The target is P53 and DNA damage-regulated protein 1 from Trypanosomatidae, or possibly one domain of it. Its binding site is a pair of β-strands joined by a glycine turn and backed by helices.

Target sequence: MEKDLDAERANIEIAAEEVAEAKQYLIDLDRRKNQYREARRKILSTQPEEDLWILSGGSTFVSCELSHSDTLKYFEWRLQQCDNEIEEAREDLKLKVAALAELEGADSALARLYEGFKLKEMP

Starting minibinder, 65 residues: QFFDEDFGLEFYPASEIEAALPEVLERIAESKLSEEARARAVERVVAHYREHFPNKPIRLLTVTQ

A model of the two together, with the target as the first chain:
């Protein structure tokens, strides 16, 4: 019995950590999307004939011989892929929140029965 | 990977590279990345361009002291 309570608490803590990790991943994806949006904005402000370079490794500028138009299409495609990843991550977060709520629901349904408001609504 | 968070996503029009060099050199001096880690970051960008644009030439300009 004591071991079963410790296991239930450990499962809740694992599920809560998974929710926190999923939330952090969404934050990271949103930051990445904002970086792509800033890049597109910089490209839109650049002369069409001008080559664009990306600083990589802190010391190396890398360029691909793309037209200005093809570069914009590439970053628009990257933004769409970020949106798809964000949508998938939101669904994953939703599943993990639901799993945590189910674990807490077994413990917290009794606690909420005594919160007053829900006593009136429990059939 | 292509947008390595160690240096962020930094695009430079060709006309702005020369003006950016002092700041880039300062970042190189302050960076704790090994040359191997820097080379891997560059290789990821190059691999990404080759995957998406296999018939386009890739140019590299490495800043050295």
């Amino acid at each position: 019995m004591e071991k079963d309570l410790d296991a239930e608490r450990a499962n809740i803590e694992i599920a809560a950590e998974e929710v926190a990790e999923a939330k952090q991943y969404l934050i990271d994806l949103d930051r990445r999307k904002n970086q792509y949006r800033e890049a597109r904005r910089k490209i839109l402000s650049t002369q069409p004939e001008e080559d664009l370079w990306i600083l990589s490794g802190g010391s190396t500028f890398v360029s691909c011989e793309l037209s200005h138009s093809d570069t914009l299409k590439y970053f628009e495609w990257r933004l769409q892929q970020c949106d798809n990843e964000i949508e998938e991550a939101r669904e994953d977060l939703k599943l993990k929140v639901a799993a945590l709520a189910e674990l807490e629901g077994a413990d917290s349904a009794l606690a909420r029965l005594y919160e007053g408001f829900k006593l009136k609504e429990m059939p | 990977q292509f947008f390595d968070e160690d240096f962020g996503l930094e695009f430079y029009p060709a006309s702005e590279i020369e003006a950016a060099l002092p700041e880039v050199l300062e970042r190189i001096a302050e960076s704790k990345l090994s040359e191997e880690a820097r080379a891997r970051a560059v290789e990821r960008v190059v691999a990404h361009y080759r995957e998406h644009f296999p018939n386009k030439p890739i140019r590299l300009l490495t800043v050295t002291q």

The binder's first strand pairs with the backbone of target W53 and L55, and its second with that of target F61 and S63. Its first helix covers target W53, L55 and F61, while its second runs past V62 and C64 toward Y74 and W77 on a target helix.

Nothing here is measured: the structures are predictions, and each effect comes from comparing the computed interfaces. Every design is built on and compared with the reference, the best design so far, which is initially the starting minibinder. Mutations always refer to the binder.

## Design 1: V24Q, H48W, F53M

Together, V24Q, H48W and F53M are predicted to weaken binding. In the reference, binder V24 rests on target L55 and F61, binder H48 grazes Y74 and R78, and binder F53 lies against C64, L66 and Y74. The mutant cannot be placed reliably, so its contacts are unknown. A polar glutamine may suit the hydrophobic patch poorly, but its effect is not isolated.

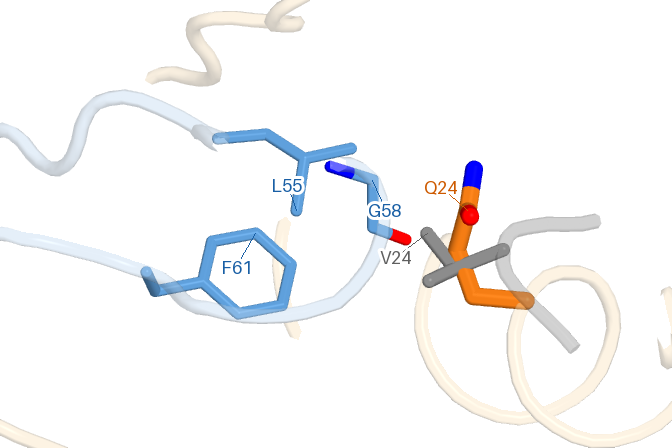
V24Q overlaid on the reference pose, with the old side chain gray, the new one orange, and target L55, G58 and F61 blue. Throughout, dashed lines are the polar contacts of just the one model drawn; some don't hold up in repeat predictions, and the text doesn't count them.

## Design 2: Y49F

Y49F leaves predicted binding about the same. Without its hydroxyl, this ring on the second helix keeps target V62 and C64 and adds L66 and Y74. Meanwhile, binder H52 and F53 give up some packing nearby, which may offset the gain.

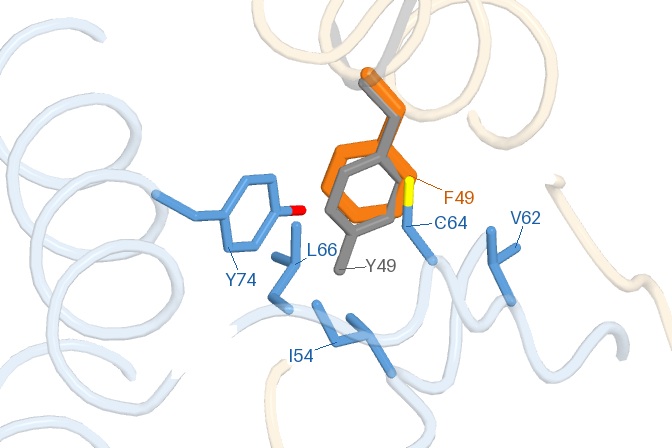
Y49F among target I54, V62, C64, L66 and Y74, with the old binder overlaid on the new pose.

## Design 3: A14K, H48N, F53K

The design carrying A14K, H48N and F53K underperforms badly in silico and has no dependable bound structure. Beforehand, binder A14 holds target D51 through the backbone, and binder H48 makes only glancing contact. Replacing binder F53 with a charged residue beside hydrophobic target C64 and L66 is one possible cause.

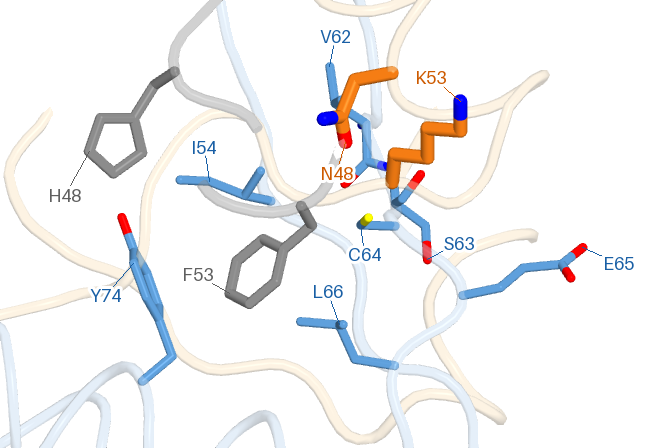
H48N and F53K overlaid on the reference pose near target V62, C64, L66 and Y74.

## Design 4: R59H

R59H performs on a par with the reference in silico. On the second strand, histidine trades the salt bridges to target D51 and E65 for packing and a hydrogen bond with E65. It retains target W53 and the backbone bond to S63, suggesting that the charge is dispensable here.

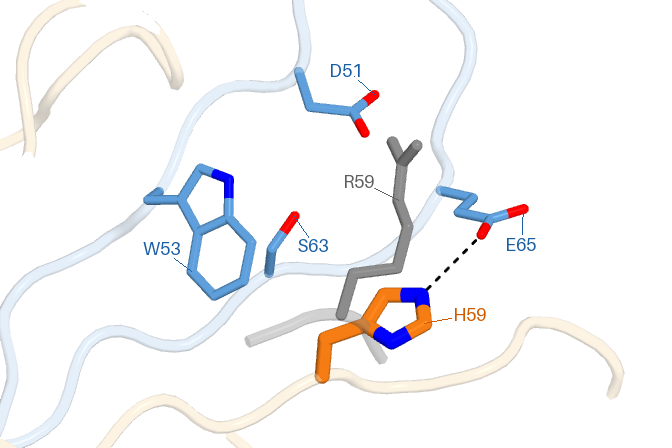
R59H beside target D51, W53, S63 and E65.

## Design 5: E5L

Predicted binding hardly shifts with E5L. The loop glutamate has no lasting partner, whereas leucine leans on target D28 and R32. These charged residues probably offer a hydrophobic side chain little reward.

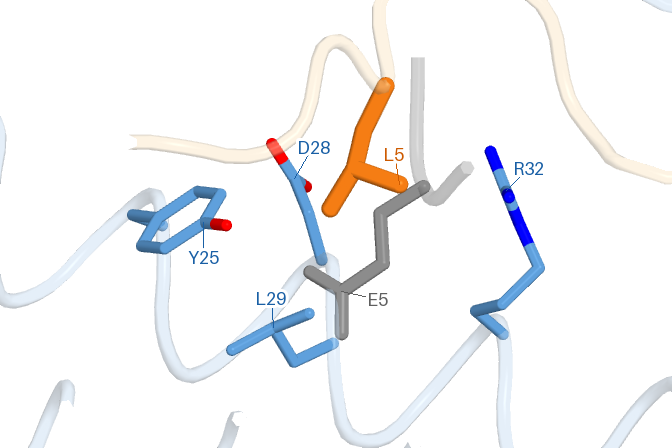
E5L near target Y25, D28, L29 and R32, with the old binder overlaid on the new pose.

## Design 6: I17V, H52F, F53G

Combining I17V, H52F and F53G is predicted to diminish binding sharply. In the reference, binder I17 touches target W53 and F61, and binder H52 touches Y74 and W77. The mutant's placement is too uncertain to read. Glycine removes the ring at binder position 53 and may loosen that loop, though the other mutations could contribute.

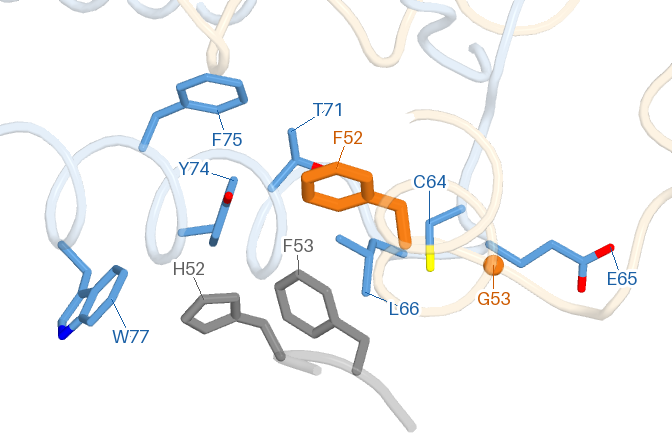
H52F and F53G overlaid on the reference pose near target C64, L66, Y74 and W77.

## Design 7: E10V, A41S, T62Q

With E10V, A41S and T62Q, modelled binding holds steady. Binder V10 preserves the backbone bond to target L55, which needs no particular side chain. On the second helix, S41 adds hydrogen bonds to target S56 and G57, while Q62 on the second strand loses the bond to target T60. These changes may cancel.

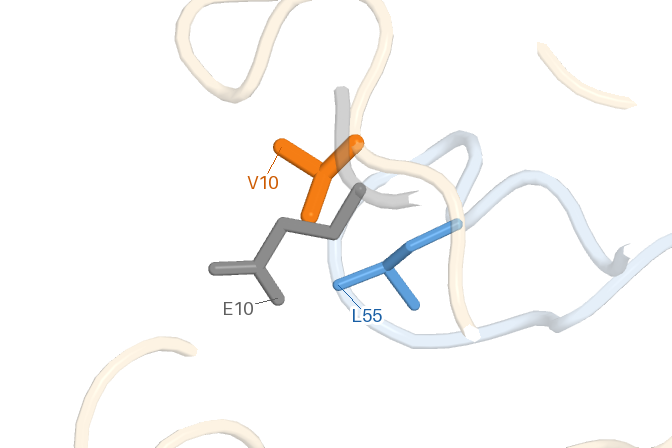
E10V next to target L55.

## Design 8: F11Y

F11Y makes no appreciable difference in silico. This first-strand ring stays against target A39 and F75 but exchanges I54 for I43 and L52, so the pocket appears to tolerate a hydroxyl without profiting from it.

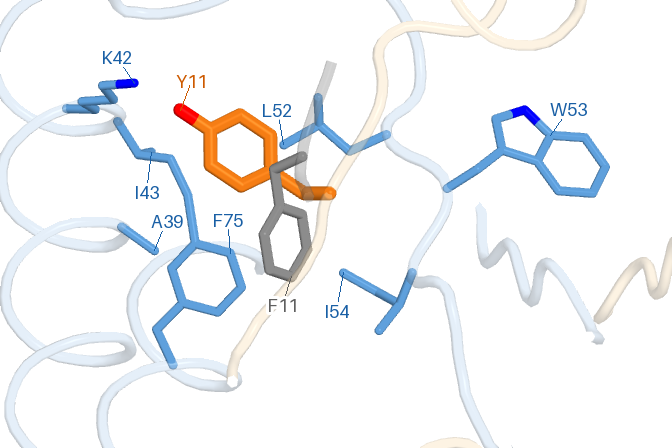
F11Y among target A39, I43, L52, I54 and F75.

## Design 9: F2W, E5Y, H52W

F2W, E5Y and H52W together match the reference in silico. Neither new loop residue, W2 or Y5, settles on the target. At the end of the second helix, binder W52 keeps target W77 but loses Y74, so the larger rings bring no new partners.

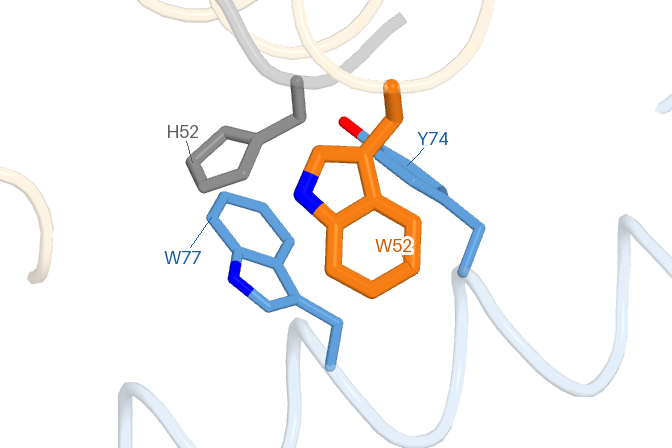
H52W beside target Y74 and W77.

## Design 10: E5Y, S15R, P57R

E5Y, S15R and P57R are predicted neither to strengthen nor to weaken binding. Binder Y5 now reaches target R32, binder R15 replaces hydrogen bonds to target E50 with a salt bridge, and binder R57 adds a salt bridge to its backbone partner E65. Competition from water may limit the value of these charge pairs. The starting minibinder is still the reference.

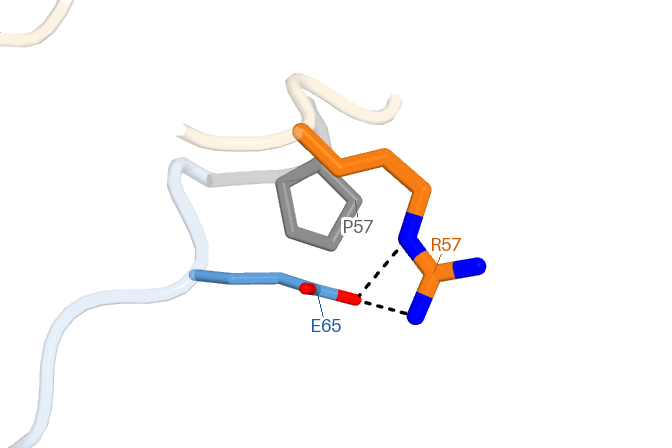
P57R next to target E65.

## Design 11: F11L

F11L is predicted to strengthen binding. Leucine keeps target A39 and F75, lets go of I54, and picks up K42, I43 and L52. Nearby, binder A14 gains contact with target E50 and D51. Tyrosine also reaches I43 and L52 without benefit, so the advantage may lie in how a smaller, branched side chain fits between the target's helix and strand. This design becomes the reference.

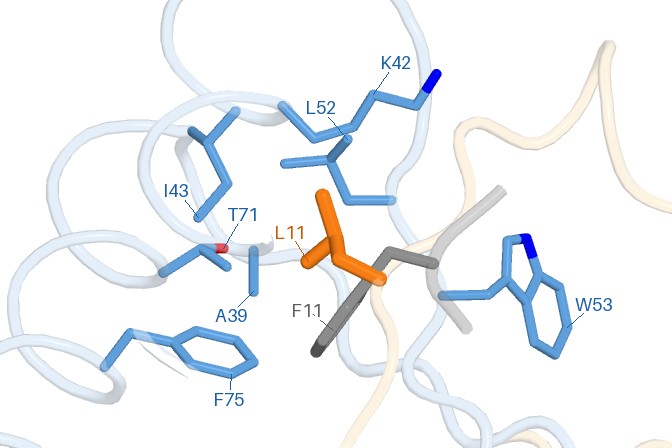
F11L among target A39, K42, I43, L52 and F75.

## Design 12: F2L

Adding F2L has no clear effect on predicted binding. Neither side chain makes persistent contact with the target from this N-terminal loop position.

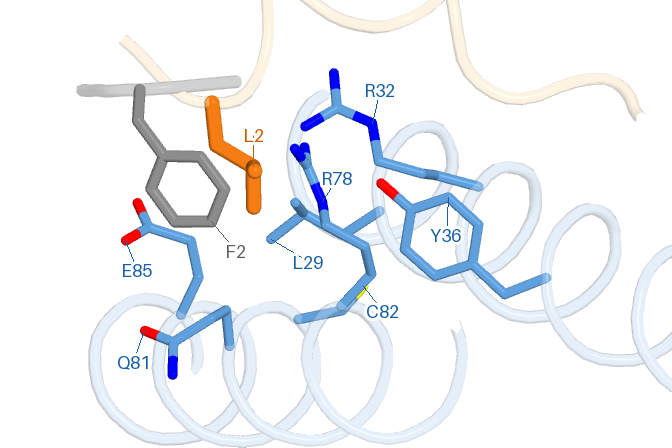
F2L with target L29, R32, Y36, R78, Q81, C82 and E85.

## Design 13: A14R

A14R comes out level with the reference in silico. At the start of the first helix, arginine maintains the backbone bond to target D51 and reaches W53, but gives up the bond to E50 and the packing against D51. The exchange appears to be an even one.

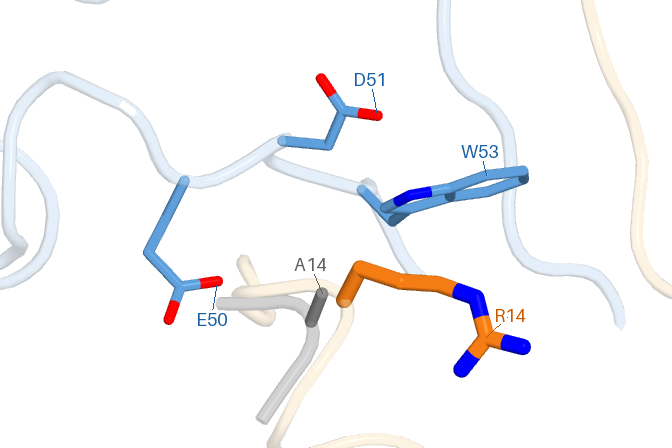
A14R beside target E50, D51 and W53.

## Design 14: H48N

On its own, H48N leaves computed binding essentially unchanged. Histidine rests on target Y74 in the reference, and asparagine touches both Y74 and W77. This tolerance makes H48N a less likely cause of the loss in design 3.

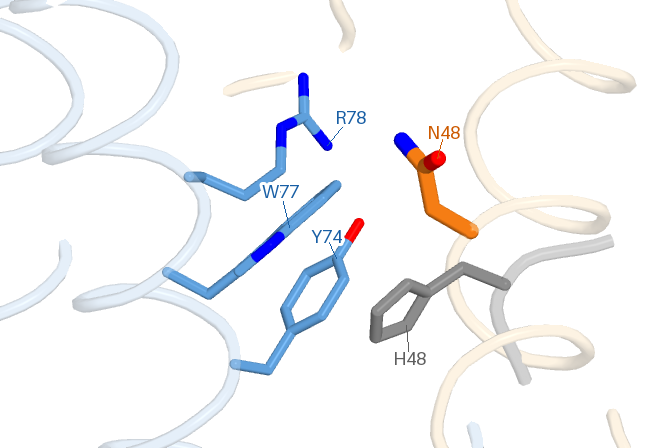
H48N near target Y74, W77 and R78.

## Design 15: E16Y, V42Q, R59H

E16Y, V42Q and R59H are jointly predicted to weaken binding greatly, and no trustworthy pose emerges. In the reference, binder E16 forms a salt bridge with target K42, and binder V42 sits against S56 and T60 around the target's turn. Since R59H alone is neutral in design 4, suspicion falls on the lost glutamate or the longer, polar glutamine.

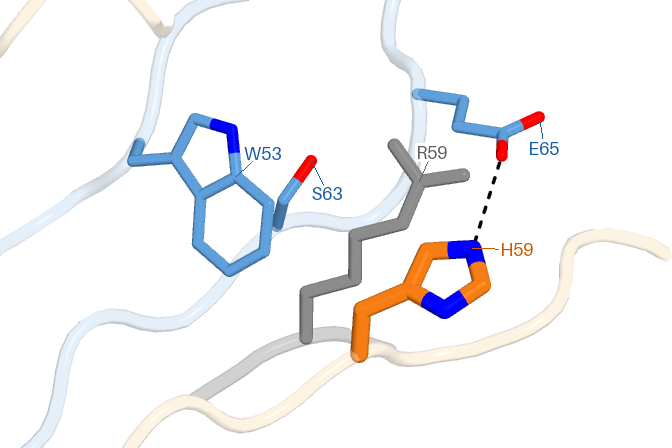
R59H with target W53, S63 and E65.

## Design 16: F53R

F53R alone underperforms by a wide margin in silico. The reference phenylalanine lies on target L66 and D70, while the arginine mutant cannot be positioned with confidence. Along with designs 1, 3 and 6, this suggests that the ring anchors this end of the reference interface.

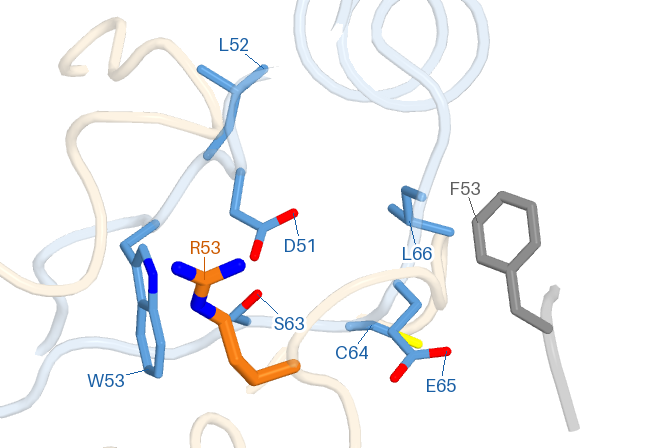
F53R overlaid on the reference pose near target C64, E65 and L66.

## Design 17: S31R, H52F, F53R

The combination of S31R, H52F and F53R is predicted to boost binding substantially. Binder H52 has no stable contact in the reference, but F52 nestles among target L66, D70, K73, Y74 and W77. Binder R53 stays on L66 and forms a salt bridge with D70. Loop position 31 has no steady partner before or after.

Plausibly, F52 takes over as the aromatic anchor and frees position 53 to pair with the acid. H52F is never tested alone, however, and it does not rescue design 6. All three mutations pass into the new reference.

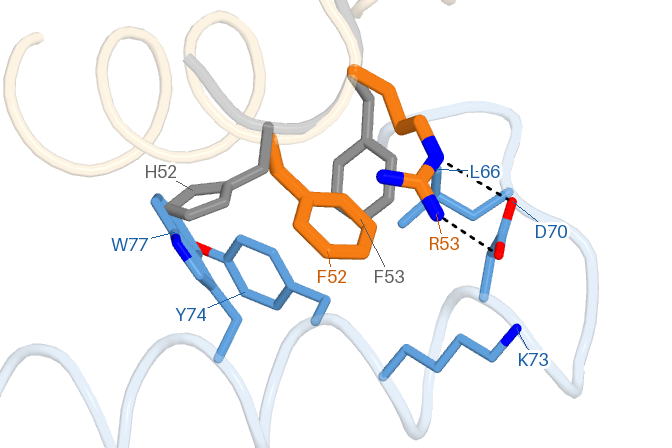
H52F and F53R among target L66, D70, K73, Y74 and W77, with the old binder overlaid on the new pose.

## Design 18: L60E

L60E is about neutral for predicted binding. The second-strand leucine packs against target T60 and V62, which glutamate only brushes, and binder R59 loses its salt bridge to target E65. The contacts do not explain why this costs so little. The mutation is not kept.

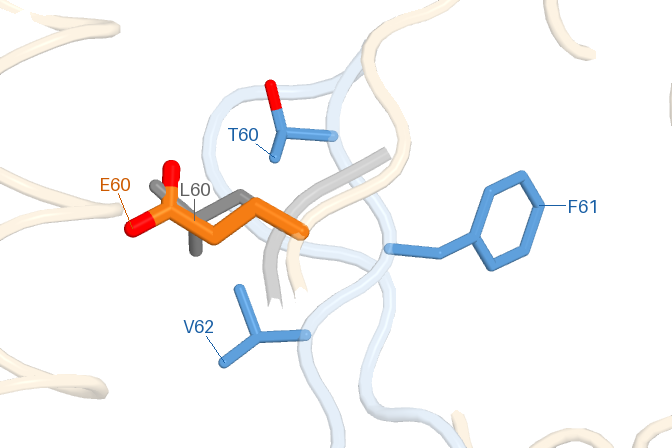
L60E beside target T60, F61 and V62.

## Design 19: F3L, H48F, F52L

With F3L, H48F and F52L, the design underperforms markedly in silico. Binder L3 spreads from target D28 onto Y25, L29 and R32, but binder F48 loses the hydrogen bond to target R78, and binder L52 merely skims L66. Vacating the site that F52 fills is the likeliest cause, although the mutations are not tested separately.

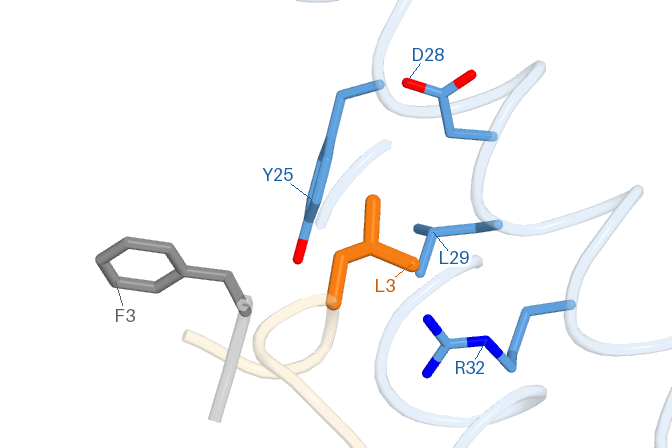
F3L near target Y25, D28, L29 and R32, with the old binder overlaid on the new pose.

## The resulting binder

Design 17 is the best overall. It carries F11L, S31R, H52F and F53R, and far outperforms the starting minibinder in silico.

Final sequence: QFFDEDFGLELYPASEIEAALPEVLERIAERKLSEEARARAVERVVAHYREFRPNKPIRLLTVTQ

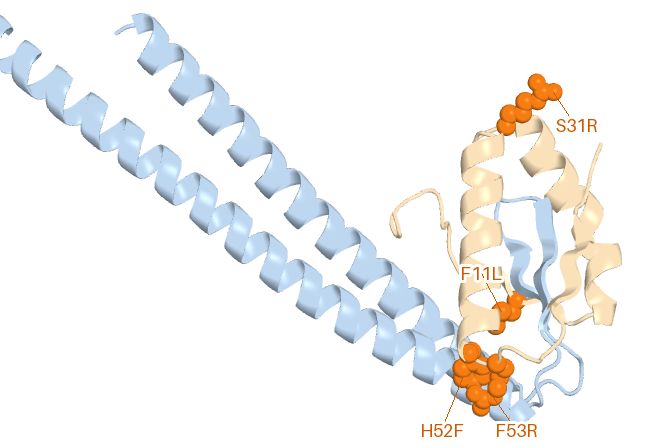
The final complex, with the target pale blue, the binder pale orange and the mutated side chains as orange spheres.

## What this target wants

The predictions favor a binder that pairs with both target strands, through backbone bonds from binder positions 10, 12 and 14 on one side and 57, 59, 61 and 63 on the other. Binder I17, V24, V42, V45 and Y49 cover these strands with largely hydrophobic side chains. Designs with glutamine at 24 or 42 fare worse, though both carry other mutations.

The predicted gains arise in two places. At binder position 11, leucine suits the pocket by target A39, I43 and F75 better than phenylalanine or tyrosine. Near target L66, Y74 and W77, the favored arrangement is phenylalanine at binder position 52, with arginine at 53 facing target D70. Avoid leaving both positions without phenylalanine, as every such design underperforms in silico, and be wary of glycine at 53 even alongside F52.

Extra salt bridges to target E50 and E65, or new hydrophobic side chains at binder positions 2 and 5, bring no predicted benefit in the designs tried.